# Designing a minibinder against a nickel superoxide dismutase maturation protease

A leucine in a surface loop, surrounded by basic residues, was the most distinctive feature of the site. The target was the nickel-type superoxide dismutase maturation protease of an Acidobacteriota bacterium, possibly a single domain of it, and the binder was a helical protein of 70 residues. Every structure and binding outcome below was predicted by computer, not measured.

Target sequence: MLIGLGLFRRVRVSGHSMSPLLNDGDEVLVNMKAYVKSAPQMGDLVLSRHPLKRDLHIIKKVERMEPDGRLHLHGINHLESTDSRSFGAVGVRSILGKVVSIVATKTS

Starting binder: MTPEERFRELLREALRTGNYIKYYNFRDDLLDKYENPSEEEEKEADEVWDKLYKIHLEVLEEAKREREAQ

Predicted structure:
């Protein structure tokens, strides 16, 4: 666990949009400094602010980038939010960090 | 035209045409206005965010129904 320098946050997963990769109740480690010097890349798992729900944070995969730098964030679960267009692309400033590992898996 | 009505119109246009740039610009400009609300503005900010989220869901459902009618 790489906690202790203030660079990483432990974040609990809620919901099913990243199932089976990340399941409801899993915890992940987020590098909060990953994008200070680097842009998000396709395939990265990111912690982001939701563009329309105040104070809601989401974990999604970067699916593609708009020419203007906005990012399309997608879940990978075909049965949930992966059927598209839930909230559209988000600005890079909404990206809070990069998911770098699963810290704990809920067993129930 | 209210900001809510323009938001709805721009999102409908984006879904119909596949061109989201006007929608993204309007959405982000509108919500940036409420990023750091004064204490007096906090209630208004919450109401704007809630309304936009509801409109977003309504328009997505509307577009889904239109596609299924094809």

In the starting model, that leucine, target L52, touched binder F7, R27, W49, Y53 and H56. Binder helix 2 faced target R70, R93 and the F87–A89 stretch, while helix 3 ran from target R54 to S86. Each mutant was compared with the parent, meaning the best design up to that point.

## Helix 3, from target R54 to S86

The binder substitution D46N was predicted to diminish binding. D46 had formed a salt bridge with target R54, and the mutant could not be placed reliably on the target. Asparagine has nearly the shape of aspartate but no charge, so the charge was probably what counted.

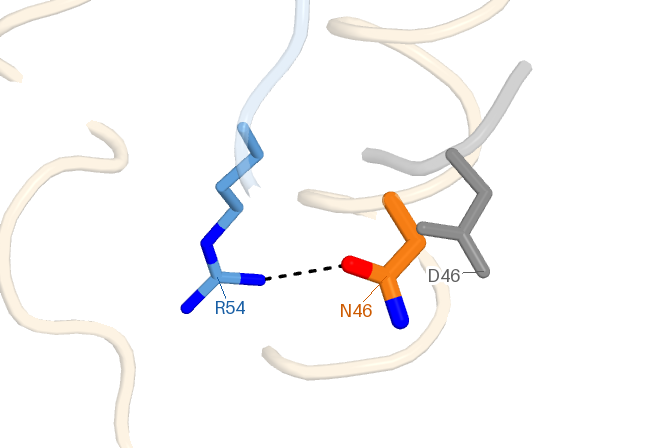
D46N beside target R54, with the old side chain in gray, the new one in orange and target residues in blue. The close-ups each come from a single predicted structure, whose polar contacts are dashed; a bond that most other predictions lack is treated as absent in the text.

W49Y, one turn along the helix, was predicted to be tolerated, with no real gain, so the parent kept tryptophan. Both rings packed against target L52, K53 and R54, and in the mutant binder A45 also packed on R54. Tyrosine apparently covered the leucine and the long stems of the basic side chains about equally well.

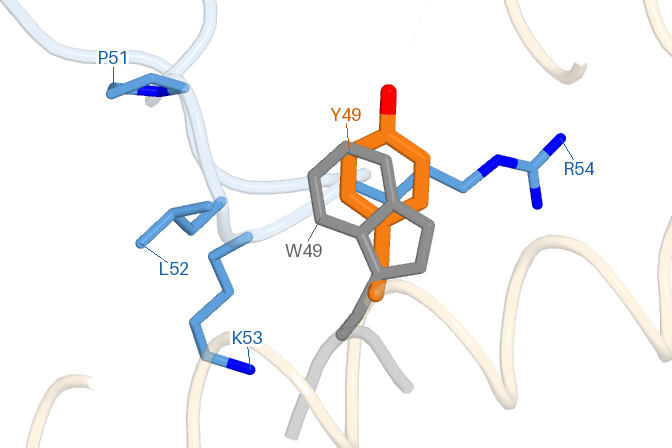
W49Y with target P51, L52, K53 and R54.

L60E was predicted to destabilize the complex severely. Binder L60, farther down helix 3, had rested on target S86, whereas the glutamate mutant had no dependable docked structure. A carboxylate is costly to shield from water, which may explain why it suited this spot poorly despite the target's many basic residues.

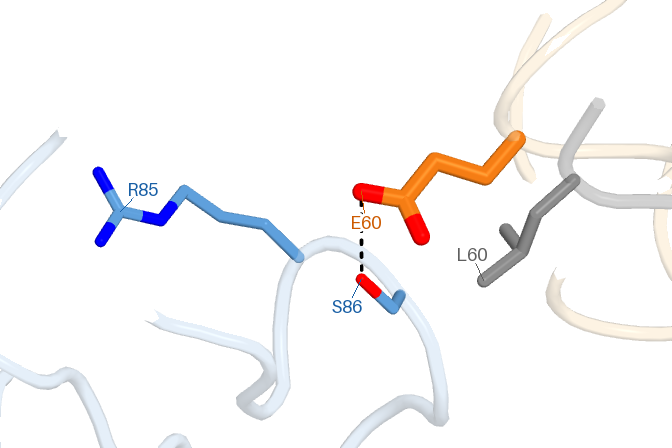
L60E near target R85 and S86.

## The rim near R54 and the groove beside F87

With Y34W, predicted affinity increased, and this mutant became the parent. Tyrosine and tryptophan alike only grazed target R54 from the end of binder helix 2, so the contacts did not explain the gain. The larger ring may have steadied the binder itself.

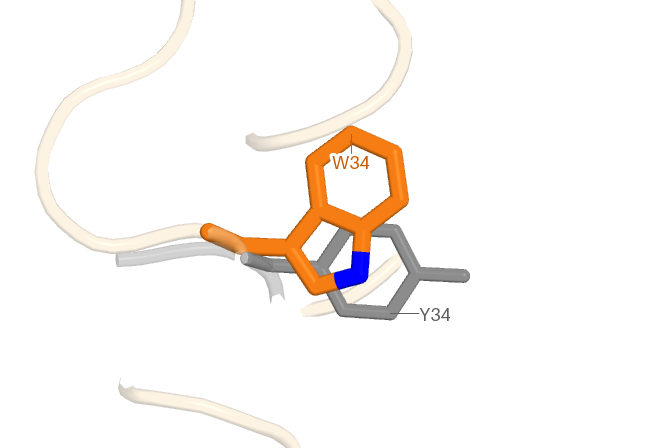
Y34W, with no target residue close enough to draw.

H56Y was predicted to be damaging. In helix 3, histidine had packed on target L52 and F87 and hydrogen-bonded to the backbone of S86. Tyrosine kept all of this and added packing on S86, but a distant salt bridge between binder E35 and target R93 disappeared. The longer ring may have shifted the binder slightly, although nothing local accounted for the loss.

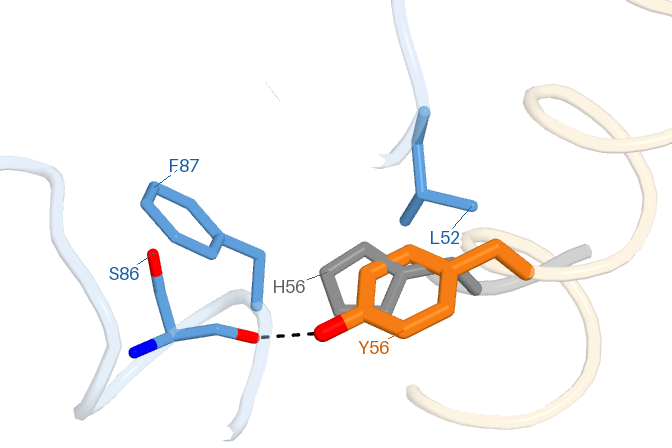
H56Y with target L52, S86 and F87.

Predicted affinity decreased sharply with A45I. The alanine, in helix 3, had only brushed target R54, and with isoleucine the binder's position became uncertain. A bulkier side chain plausibly crowded that arginine where it met binder E42 and D46.

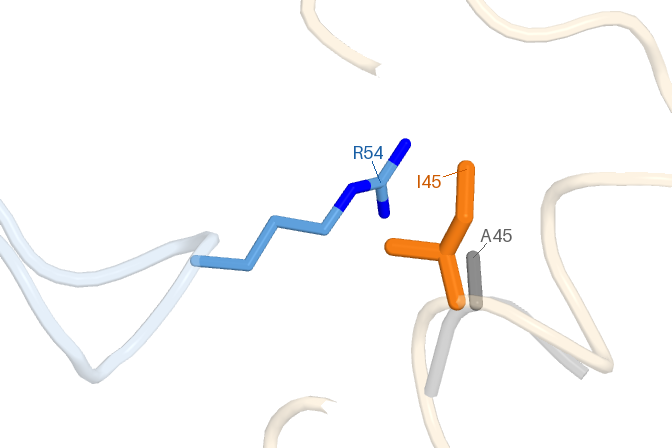
A45I next to target R54.

## Helix 2, from the target's backbone to R93

Y24F was predicted to diminish binding greatly. Both rings packed on target R70, G88 and A89, but phenylalanine lost the hydrogen bond to the A89 backbone, and a hydrogen bond from its own backbone to R70 did not compensate. Since the residues differ only by a hydroxyl, that group appeared to be an important anchor.

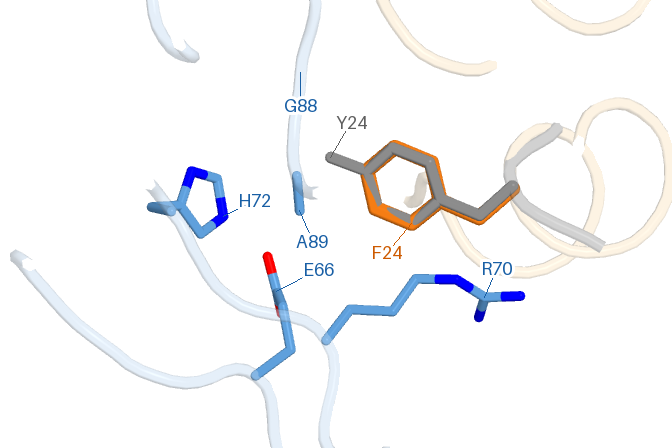
Y24F among target E66, R70, H72, G88 and A89.

For R27M, the prediction was a strongly destabilized complex. Binder R27 had packed on target L52 and hydrogen-bonded to the backbone of F87 and A89, despite lying near the like-charged R70. The methionine mutant yielded no trustworthy binding geometry. Methionine can mimic arginine's greasy stem but cannot donate its hydrogen bonds, which evidently outweighed any repulsion.

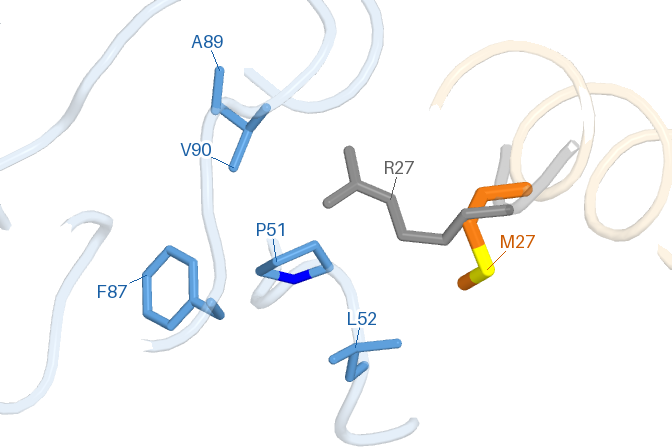
R27M, laid onto the earlier design's pose, with target P51, L52, F87, A89 and V90.

D32E was predicted to boost binding and was carried forward. Aspartate had formed a salt bridge with target R93, and glutamate both kept it and packed against the arginine. The extra methylene probably gave a more comfortable reach. Elsewhere, binder E35 lost a salt bridge with target R49.

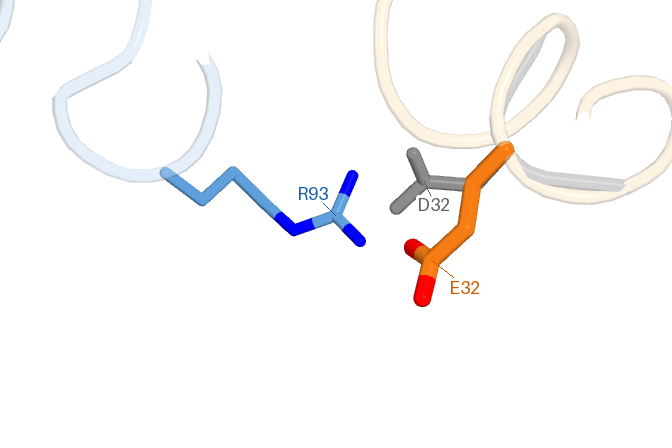
D32E facing target R93.

The reversion W34Y was predicted to destabilize the complex, so tryptophan stayed. Its faint contact with target R54 gave way to no consistent contact at all, while the bridge from binder E35 to target R49 returned. Tryptophan was thus preferred in both backgrounds, still without a clear explanation at the interface.

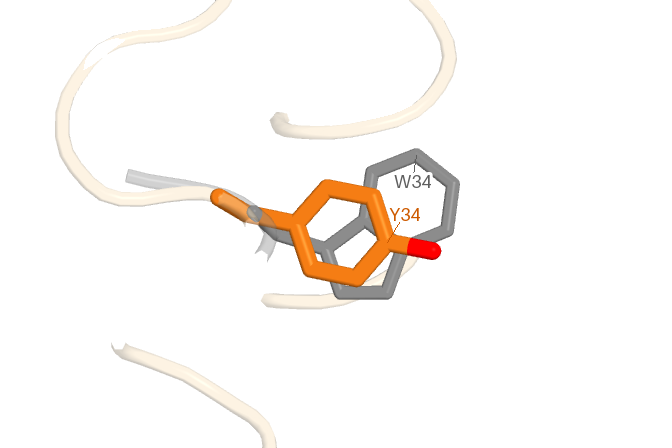
W34Y, with no target residue near enough to be shown.

## The target's R49–R54 segment

With W49F, predicted affinity decreased. Binder W49 had packed on target L52, K53 and R54, but phenylalanine lost K53. Binder A45 gained packing on R54 as P37 lost it. Because tyrosine had been tolerated in an earlier parent, this position may have needed a ring with more reach than phenylalanine, or with a polar group.

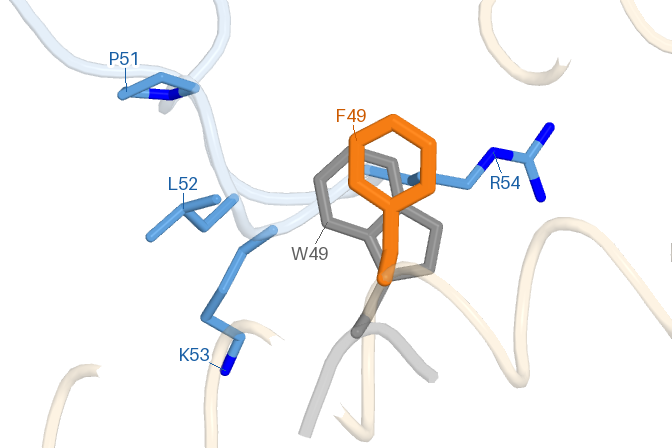
W49F against target P51, L52, K53 and R54.

Y53T was predicted to be highly damaging. This helix 3 tyrosine had lain against target L52 and K53, and no convincing complex emerged without it. Threonine is short and a poor helix former, so it probably left the leucine less covered and may also have weakened the helix.

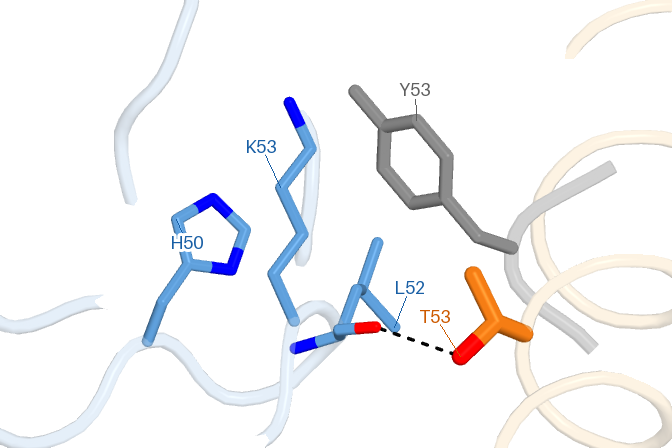
Y53T with target H50, L52 and K53.

The charge reversal E35R was predicted to be advantageous and gave a new parent. In the loop after binder helix 2, glutamate had by then only skimmed target R49, R54 and R93. Arginine packed on R49 in spite of their like charges. Binder L31 also gained packing on target L52, while P37 lost its contact with R54. Arginines can stack against each other, and the added packing may have outweighed the repulsion.

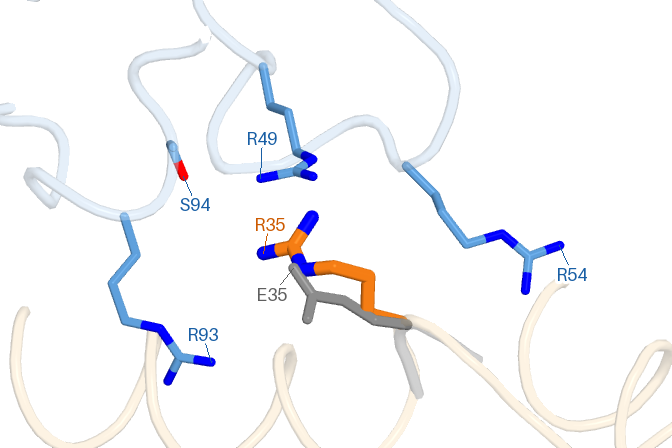
E35R near target R49, R54, R93 and S94.

## Around target R70, R54 and L52

N25D was predicted to be tolerated, leaving binding about the same, and was not kept. On helix 2, a hydrogen bond to target R70 became a salt bridge. Binder D28 already paired with that arginine, so another negative charge may have had little to add.

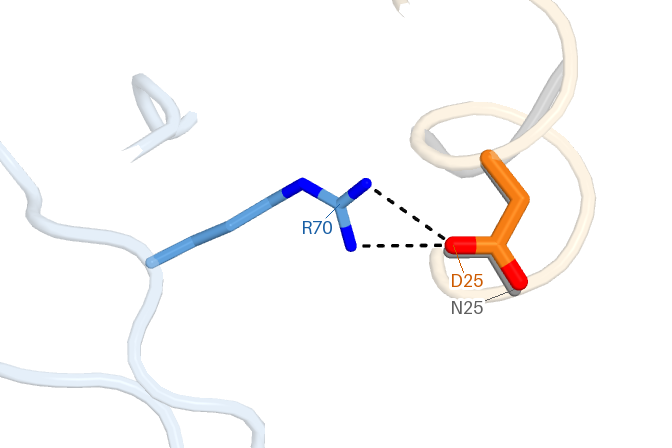
N25D beside target R70.

Tried on the parent carrying R35, W49F was again predicted to diminish binding. This time phenylalanine retained packing on target L52, K53 and R54, so lost contact with K53 could not be the general explanation. Binder A45 packed on R54, and R35 gained hydrogen bonds to the backbone of target H50 and P51, but the salt bridge from binder E42 to R54 broke. Both phenylalanine mutants rearranged the contacts of R54, though the tolerated tyrosine had also drawn A45 against it, leaving the cause uncertain.

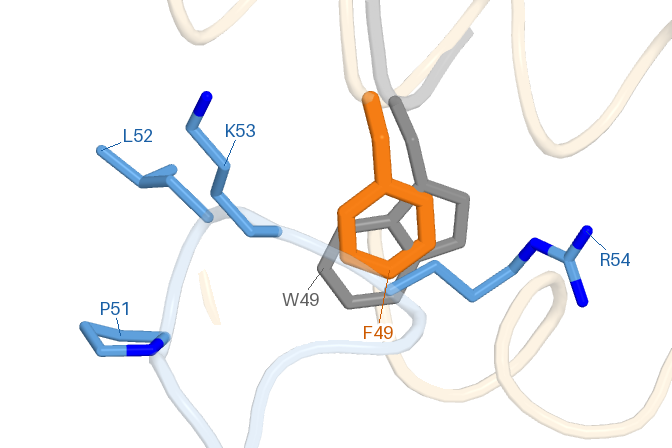
W49F in the R35 background, with target P51, L52, K53 and R54.

A45W was predicted to destabilize the complex drastically. Alanine's light touch on target R54 gave way to a binder with no well-defined placement. Together with the isoleucine mutant, this suggested too little room for bulk, whether branched or aromatic.

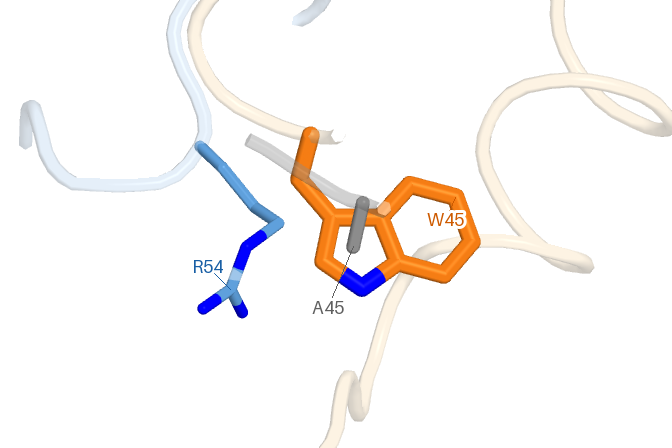
A45W next to target R54.

Y53W left predicted affinity essentially unchanged, and the parent kept tyrosine. Tryptophan preserved the packing on target L52 and K53 and extended it to H50. Given the threonine result, a large ring seemed to matter more than which ring it was.

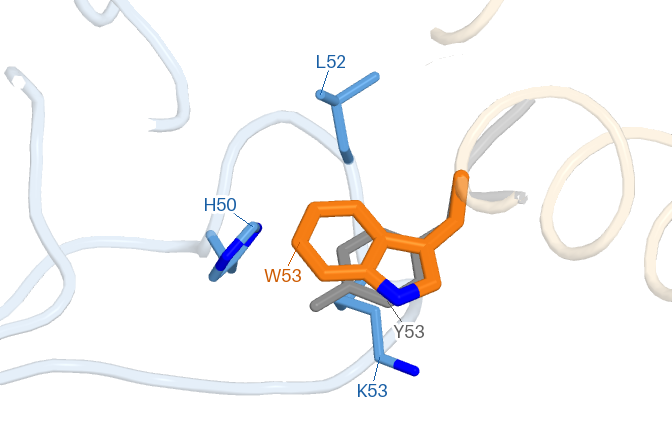
Y53W with target H50, L52 and K53.

## What the target asked of a binder

The best design carried D32E/Y34W/E35R. It was predicted to bind far better than the starting design, with a confidently modelled interface, although the contact between binder E32 and target R93 was no longer evident.

Final binder: MTPEERFRELLREALRTGNYIKYYNFRDDLLEKWRNPSEEEEKEADEVWDKLYKIHLEVLEEAKREREAQ

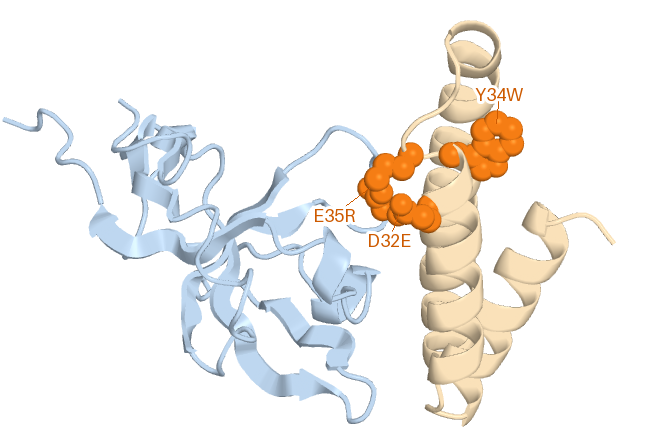
The final complex, with the target in pale blue, the binder in pale orange and the side chains that differ from the start as orange spheres.

The predictions favored enclosing target L52 and its neighbors with tryptophan or tyrosine at binder positions 49 and 53, alongside H56, with L60 resting on target S86. They favored Y24 and R27 as hydrogen-bond donors to the target backbone at F87 and A89. Target R54 called for a negative charge at binder position 46, supported by E42, and a small residue at 45. Target R70 was served by binder D28 with either asparagine or aspartate at 25. At the rim, the models preferred E32, W34 and R35.

The predictions argued against removing the polar groups of binder Y24 and R27, neutralizing D46, adding bulk at 45 or shrinking Y53. They also disfavored phenylalanine at 49, tyrosine at 56 and glutamate at 60. Basic as the site was, added negative charge did not by itself improve predicted binding.